Mutating a nanobody against a bacterial phage-related protein

The target is a phage-related protein from bacteria, and the sequence used here may be a single domain of it.

Target sequence: MYEHKSPDDLRNFPEEARRVAGFELRAIQNGVEPRDWKVMPTIGSGVKEIRIHVLGEWRVIYVAKLSDAVYVLHSFQKKGAKTNKNDIELARTRLQQIGGNL

The binder is a nanobody (VHH), with this starting sequence: QVQLQESGGGLVQAGGSLRLSCTVSGRISSYAFMGWFRQAAGKGREFVAAMGWSNDLPYHTDSVKGRFTISKDSAKNTMYLQMNSLKPEDTAVYYCAHLDGAGSITDEEDYDNWGQGTQVTVSS

Folding the sequences together gives this model.
């Protein structure tokens, strides 16, 4: 599960978006790809982003380790077309805190 | 500062192959990504493939996996897109693009510099 990162990032999602995020994270733990995801190698090797389209545009940046652990690095609302560099930098910092390289 | 020039487009029959080149001038950081996008007439630009400038890990969109291969020659500052088993739906203007470090490699809005494009036309 997303043990390293507290669920506080997800608590900022509307309830419906948070429920979808939880469903997708459970699917990832069971080896099933999320319905809409992209690679995020600009953050680090093995890093991916779940894209959620409920009541806005929401993003969950995560990495999955070989032990089936899923680490949520950052969760946020995407408000513009261009990715906010602060969200990328925060995810990078959190990746480093978990000892980073996959 | 970074300038990109595509070449290698043209007319080819379905099932054929082309290799696109993207020559890069200017300084590219070791954290940069280079990508290929394409735009069919009347449509938006869509992600095709990308590769980190300092590693060999390629990323391809699903519709081209197994048919297209992104690669680079760092000594020549050139990125390539080898396109095999071409289909009429691959017809588009193909663009190379440069992303300096931070962003999503699949989102066109995150790329900083773009080439002028090269037309690929696949006839049935």
């Amino acid at each position: 599960m997303y043990e390293h990162k507290s669920p506080d990032d997800l608590r900022n999602f509307p309830e419906e978006a948070r429920r979808v995020a939880g469903f997708e994270l459970r699917a990832i733990q069971n080896g099933v790809e999320p319905r809409d995801w992209k690679v995020m190698p600009t953050i680090g090797s093995g890093v991916k982003e779940i894209r959620i389209h409920v009541l806005g545009e929401w993003r969950v940046i995560y990495v999955a380790k070989l032990s089936d652990a899923v680490y949520v690095l950052h969760s946020f609302q995407k408000k513009g077309a261009k990715t906010n560099k602060n969200d990328i930098e925060l995810a990078r910092t959190r990746l480093q805190q978990i000892g980073g390289n996959l | 500062q970074v300038q990109l020039q595509e070449s290698g487009g043209g007319l080819v029959q379905a099932g054929g192959s082309l290799r696109l080149s993207c020559t890069v001038s200017g300084r590219i950081s070791s954290y940069a990504f280079m990508g290929w996008f394409r735009q069919a007439a009347g449509k938006g630009r869509e992600f095709v493939a990308a590769m980190g400038w300092s590693n060999d890990l390629p990323y391809h969109t699903d519709s081209v996996k197994g048919r297209f291969t992104i690669s680079k020659d760092s000594a020549k500052n050139t990125m390539y897109l080898q396109m095999n088993s071409l289909k009429p739906e691959d017809t588009a203007v193909y663009y190379c693009a440069h992303l300096d470090g931070a962003g999503s490699i699949t989102d066109e809005e995150d790329y900083d510099n773009w080439g002028q494009g090269t037309q690929v036309t696949v006839s049935s």

Residues are numbered sequentially along each chain, not by an antibody scheme. The site on the target has a largely nonpolar stretch, V39, M40, P41 and T42, and many basic residues: K38, R51 and R59 in strands, K78 and K82 in a loop, and K85 and R92 in a helix. It also includes the acidic E49 and E89.

Each round mutates the parent, the best design so far, and is compared with it. All structures and effects come from computational assessment of the interface, not from experiment.

Round 1. Y59K+S104A changes two of the binder's loops. Y59 in CDR2 lies against target V39 and P41, while S104 in CDR3 touches target M40 and hydrogen-bonds to R51. The variant ranks far worse, and no reliable binding pose is predicted. Losing either the ring or the serine hydroxyl could be responsible.

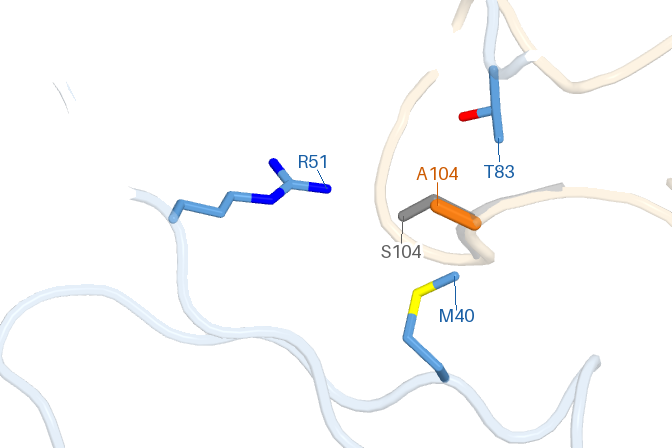
S104A, laid onto the parent's pose, near target M40, R51 and T83, with the old side chain gray, the new one orange and target residues blue. Here and below, any dashes link polar atoms that lie close in one sampled model; a bond that most other predictions lack is treated as absent in the text.

Round 2. F33N+S104W replaces the CDR1 ring that rests on target P41 and T42, along with the serine that bonds to target R51. The predicted loss is large, and the binder cannot be placed with confidence. Asparagine may offer too little nonpolar surface, or tryptophan may be too bulky for the serine's space.

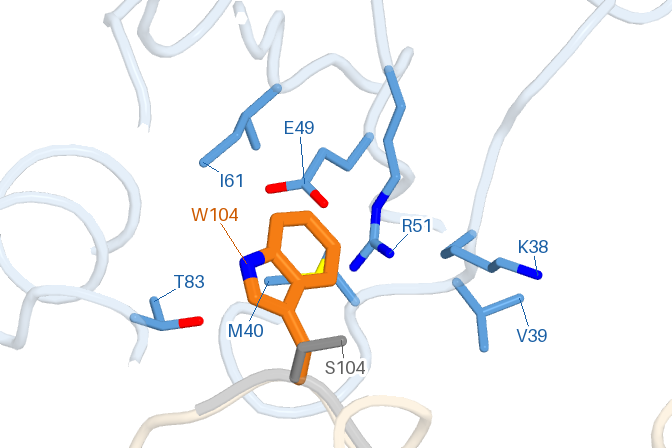
S104W, laid onto the parent's pose, among target residues including M40, E49 and R51.

Round 3. F33M+G101S alters the same ring and a CDR3 glycine whose backbone hydrogen-bonds to target R92. The pair scores far below the parent. With no dependable pose, the cause is uncertain: flexible methionine may be a poor substitute for a flat ring, but the serine could also contribute.

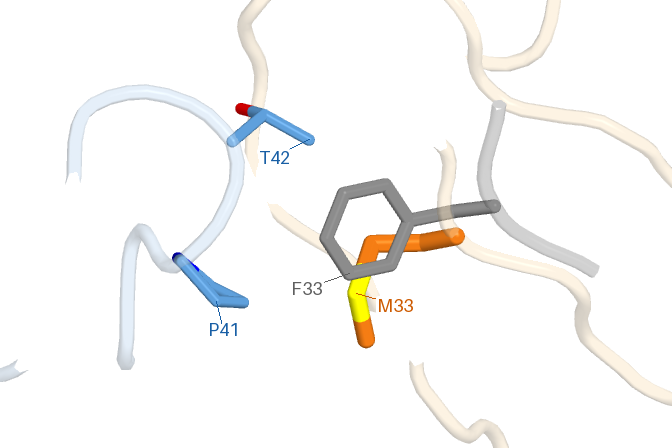
F33M beside target P41 and T42.

Round 4. Y59R alone exchanges the tyrosine on target V39 and P41 for a long, positive side chain. The predicted effect is strongly negative, and the pose becomes uncertain. Aromatic rings pack well against proline, and arginine probably cannot replace that contact. Its charge may also be unwelcome on so basic a surface.

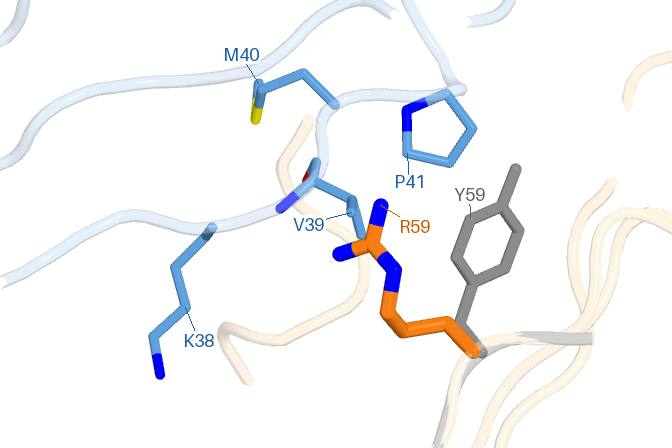
Y59R, laid onto the parent's pose, near target K38, V39, M40 and P41.

Round 5. G101D adds an acidic side chain where the binder meets target R92 only through its backbone. The variant ranks about level with the parent and is not kept. D101 retains the backbone hydrogen bond and adds a salt bridge to R92. The cost of stripping water from the charges may offset their attraction.

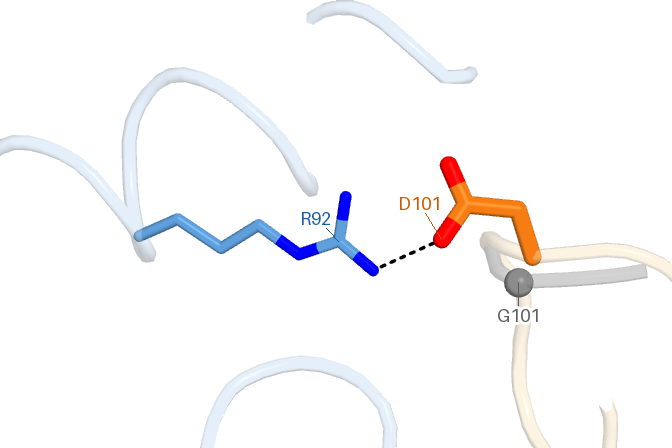
G101D beside target R92.

Round 6. Y59R+I105G changes both binder residues that lie against target V39 and P41, one in CDR2 and one in CDR3. The combination is computed to be highly unfavorable and yields no trustworthy pose. Since Y59R gives a large loss by itself, this says little about glycine at 105.

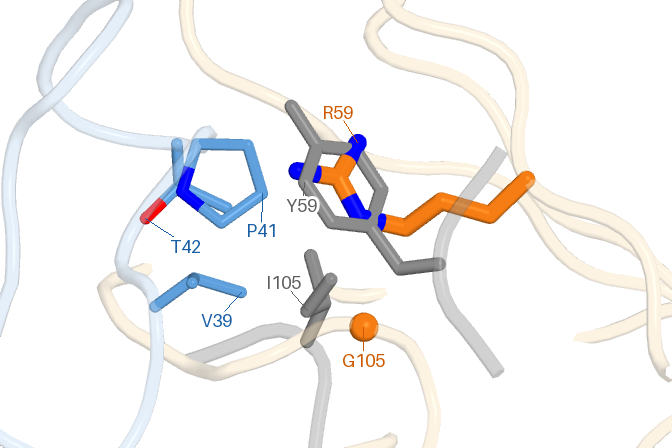
Y59R+I105G near target V39, P41 and T42.

Round 7. Y59K alone puts lysine in place of the ring covering target V39 and P41. It ranks far worse, with no well-defined complex. This mutation is thus enough to account for round 1, leaving the effect of S104A unknown. The results for lysine and arginine both suggest that this nonpolar patch is poorly served by a flexible, charged side chain.

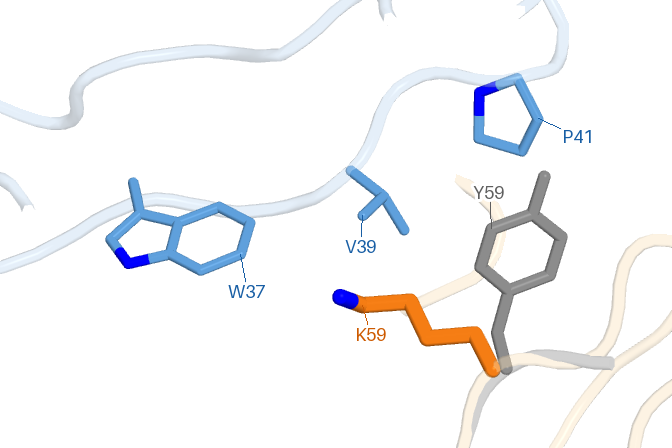
Y59K, laid onto the parent's pose, near target W37, V39 and P41.

Round 8. I105F+T106V changes neighbors in CDR3: I105 touches target V39 and P41, and T106 touches target K38. A large predicted loss follows, and the binder's placement is unresolved. Phenylalanine may not fit where isoleucine does, though the loss of threonine's hydroxyl cannot be excluded as the cause.

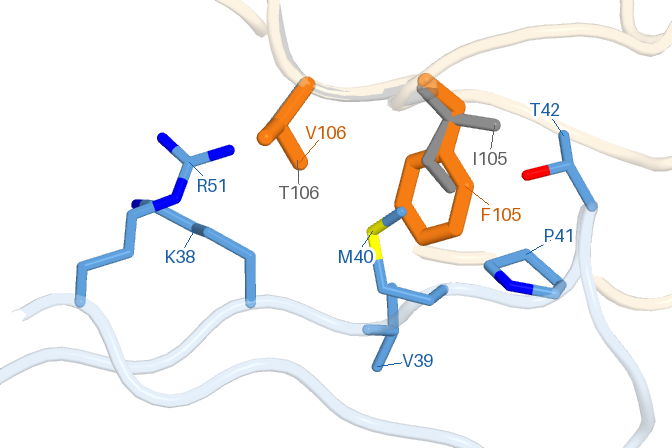
I105F+T106V, laid onto the parent's pose, along target K38 through T42 and near R51.

Round 9. G101D+A102G combines the aspartate next to target R92 with removal of the alanine methyl group that touches target K85. The variant ranks better and becomes the parent. D101 forms a salt bridge with R92, though it sits near the like charge of target E89, and the backbones of both new residues hydrogen-bond to K85. Because G101D alone is neutral, A102G makes the difference in this background, perhaps by letting the loop bend toward the helix.

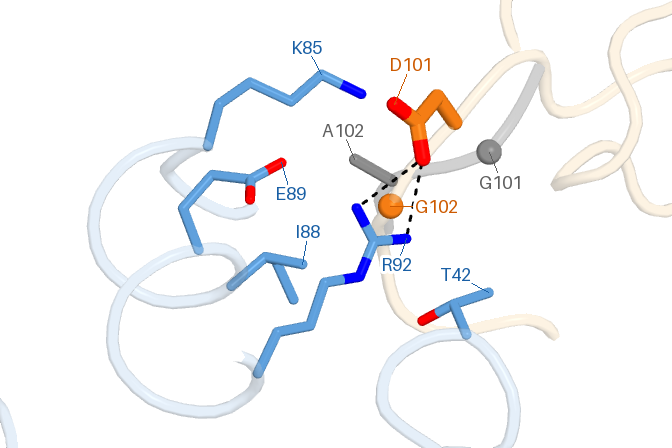
G101D+A102G near target K85, I88, E89 and R92.

Round 10. Y59L+I105Y swaps the character of the two side chains on target V39 and P41, making the aromatic one aliphatic and the aliphatic one aromatic. It scores far below the new parent and has no reliable pose. As in round 8, a ring at 105 may crowd the patch, but losing the ring at 59 is also a plausible cause.

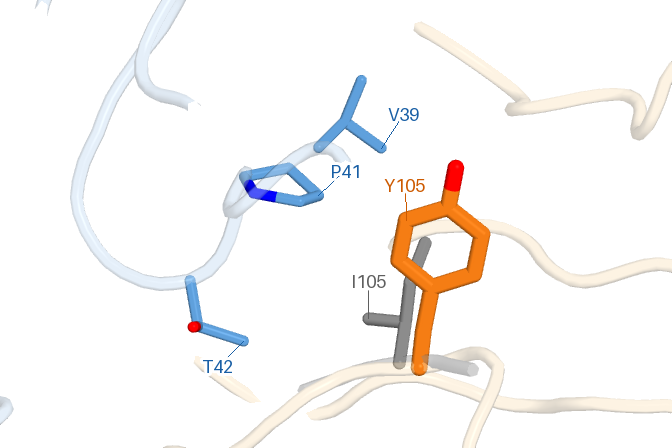
I105Y near target V39, P41 and T42.

Round 11. Y59K+G103I replaces the tyrosine on target V39 and P41 and the CDR3 glycine whose backbone bonds to target T42. The predicted effect is negative. The binder adopts a different pose, in which K59 only grazes target N30, while I103 lies against target Y2 and L25 and makes a backbone hydrogen bond to Q29. These contacts are outside the original site, so the milder loss than in round 7 is no evidence that isoleucine repairs that interface.

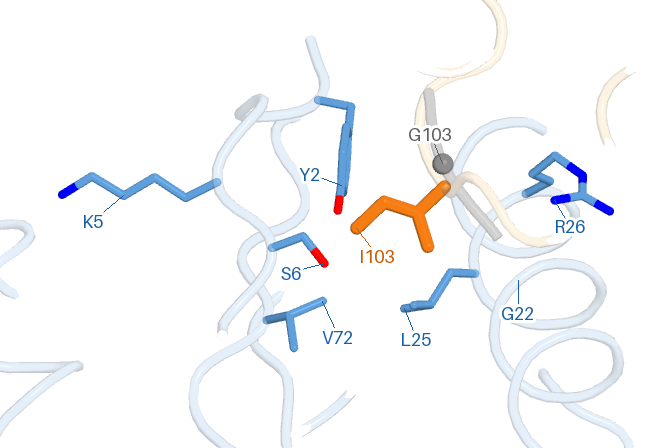
G103I, with the parent laid onto the new pose, among target residues including Y2 and L25.

Round 12. G102N+D110E alters the glycine whose backbone bonds to target K85 and a CDR3 aspartate that hydrogen-bonds to both the backbone and side chain of target T83. The pair is computed to be very unfavorable, leaving the pose in doubt. Asparagine may restrict the loop, or the longer glutamate may overshoot T83.

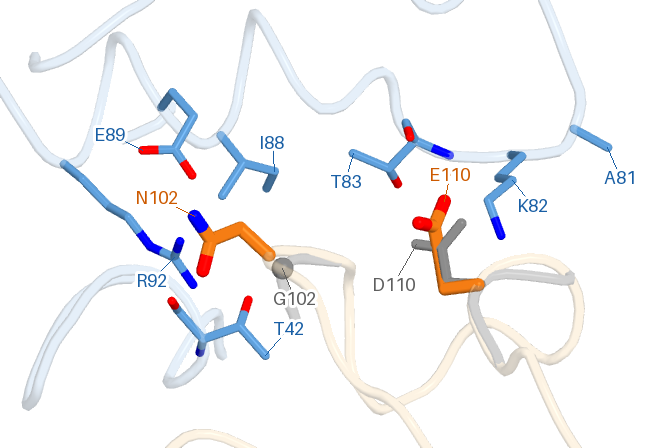
G102N+D110E, laid onto the parent's pose, near target residues including K82, T83, I88 and R92.

Round 13. F33D alone puts a small acid in place of the ring on target P41 and T42. It ranks far worse, and no convincing complex emerges. Although the site is basic overall, this part is uncharged, and aspartate probably sacrifices packing without finding a partner for its charge.

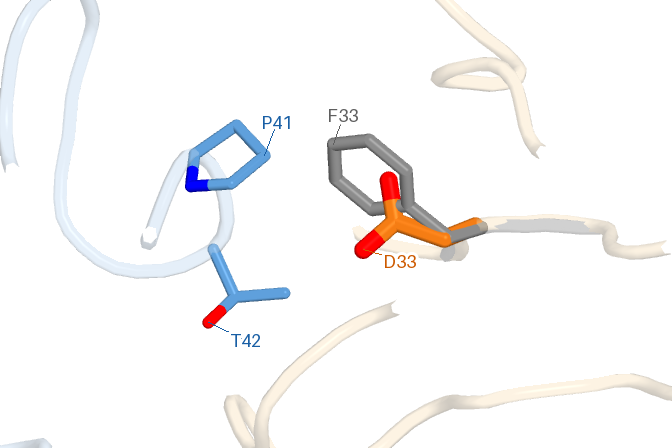
F33D, laid onto the parent's pose, beside target P41 and T42.

Round 14. Y59F+D107N removes the hydroxyl from the ring on target V39 and P41 and neutralizes the CDR3 aspartate that forms salt bridges with target R51 and K78. The predicted loss is large, and the model cannot position the binder reliably. Losing the salt bridges is the more drastic chemical change and the likelier cause, though neither mutation is isolated.

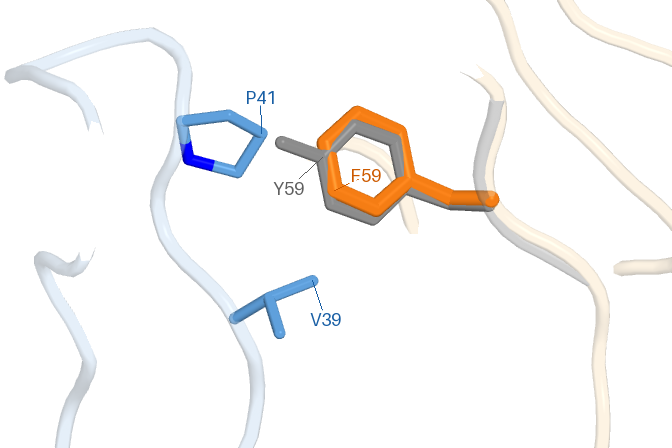
Y59F, laid onto the parent's pose, beside target V39 and P41.

Round 15. Y59F+E109W makes the same change at target V39 and P41 and replaces a CDR3 glutamate that touches target A81. The variant scores below the parent. F59 keeps both of the tyrosine's contacts, and W109 lies against A81 and K82, so packing does not explain the loss. The missing hydroxyl or the missing negative charge may matter. That F59 can hold its place here adds to the suspicion of D107N in round 14.

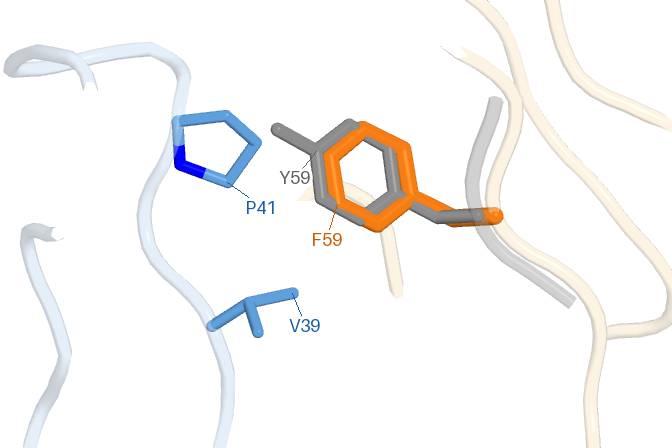
Y59F beside target V39 and P41.

Round 16. Y31L replaces a CDR1 tyrosine that only brushes target R92. The predicted effect is positive, and the mutation joins G101D+A102G in the parent. L31 makes no consistent contact with the target, so the contacts do not account for the gain. An indirect effect on loop shape is possible.

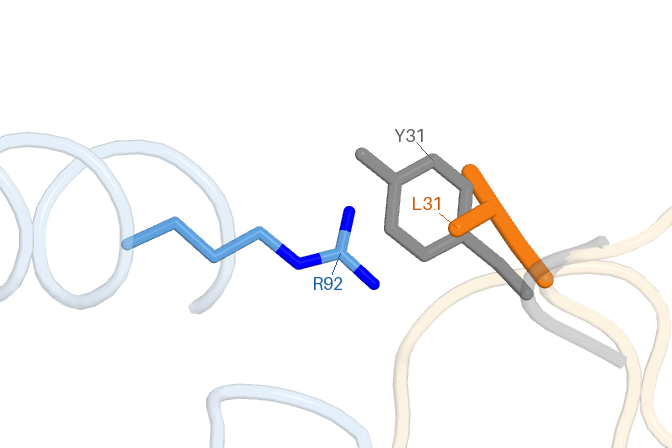
Y31L near target R92.

Round 17. F33Y+T106F adds a hydroxyl to the ring on target P41 and T42 and enlarges a threonine that now only skims target K38 and R51. The result is a predicted gain, and both mutations are carried forward. Y33 keeps the old contacts, while F106 lies against K38 and V39. Elsewhere, binder E109 gains packing and a salt bridge with target K78, and binder D107 comes near the like charge of target E49. Binder G102 loses its bond to K85, and I105 its contact with V39. A ring covering valine and the nonpolar stem of lysine is a plausible source of the gain, but the two mutations are not separated.

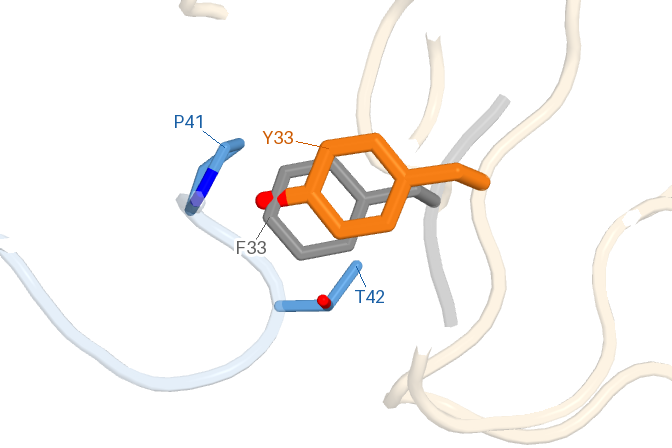
F33Y beside target P41 and T42.

Round 18. F106W enlarges the ring resting on target K38 and V39. It scores about the same as the parent, which is retained. W106 keeps both contacts and adds a hydrogen bond to the V39 backbone, but binder D107 loses its salt bridge with target K78. The two changes may cancel.

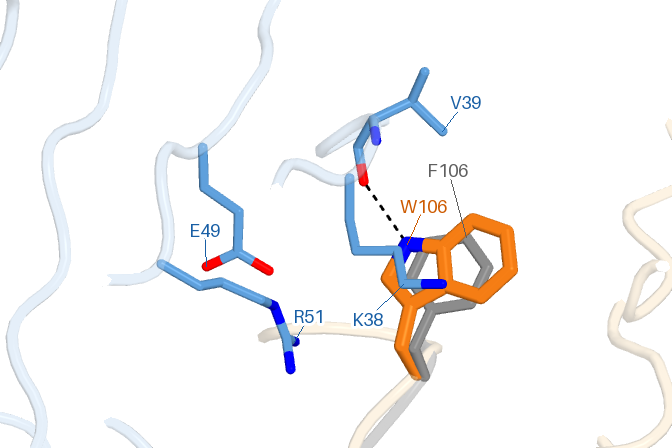
F106W near target K38, V39, E49 and R51.

The best design overall comes from round 17 and carries Y31L+F33Y+G101D+A102G+T106F. It ranks far better than the starting design, and its interface is predicted with confidence.

Final sequence: QVQLQESGGGLVQAGGSLRLSCTVSGRISSLAYMGWFRQAAGKGREFVAAMGWSNDLPYHTDSVKGRFTISKDSAKNTMYLQMNSLKPEDTAVYYCAHLDDGGSIFDEEDYDNWGQGTQVTVSS

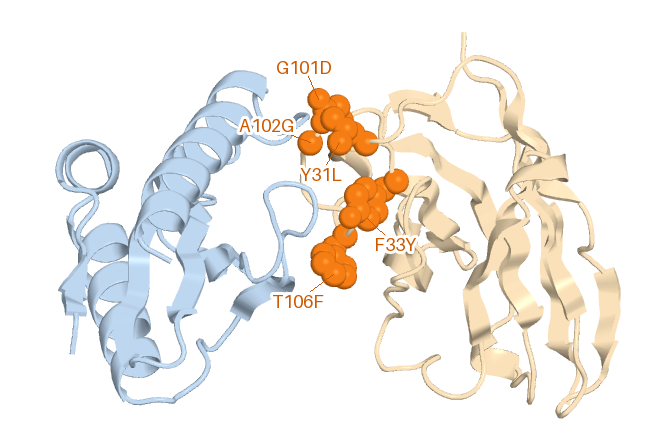
The final complex, with the target pale blue, the binder pale orange and the side chains that differ from the start as orange spheres.

Against this target, the predictions favor nonpolar cover for the stretch from K38 to T42. The binder supplies it with an aromatic ring at 33 on target P41 and T42, tyrosine at 59 on V39 and P41, isoleucine at 105 on P41, and phenylalanine or tryptophan at 106 on K38 and V39.

Around that patch, they favor an acidic CDR3 facing the target's basic residues. In the final model, binder D101 pairs with target R92, D107 with R51 and K78, E109 and D110 with K78, and D112 with K82, while D110 also hydrogen-bonds to T83. Small binder residues complete the loop: glycine at 102, G103 bonding through its backbone to target T42, and S104 bonding to target E49 and R51. At binder position 31, leucine is preferred to tyrosine despite making no lasting contact.

The clearest mutations to avoid put charge on the nonpolar patch: lysine or arginine at 59 and aspartate at 33. Rings at 105, larger side chains at 102 through 104, and changes to the acids at 107, 109 and 110 also accompany predicted losses, but only in paired mutations, so the case against each is less certain.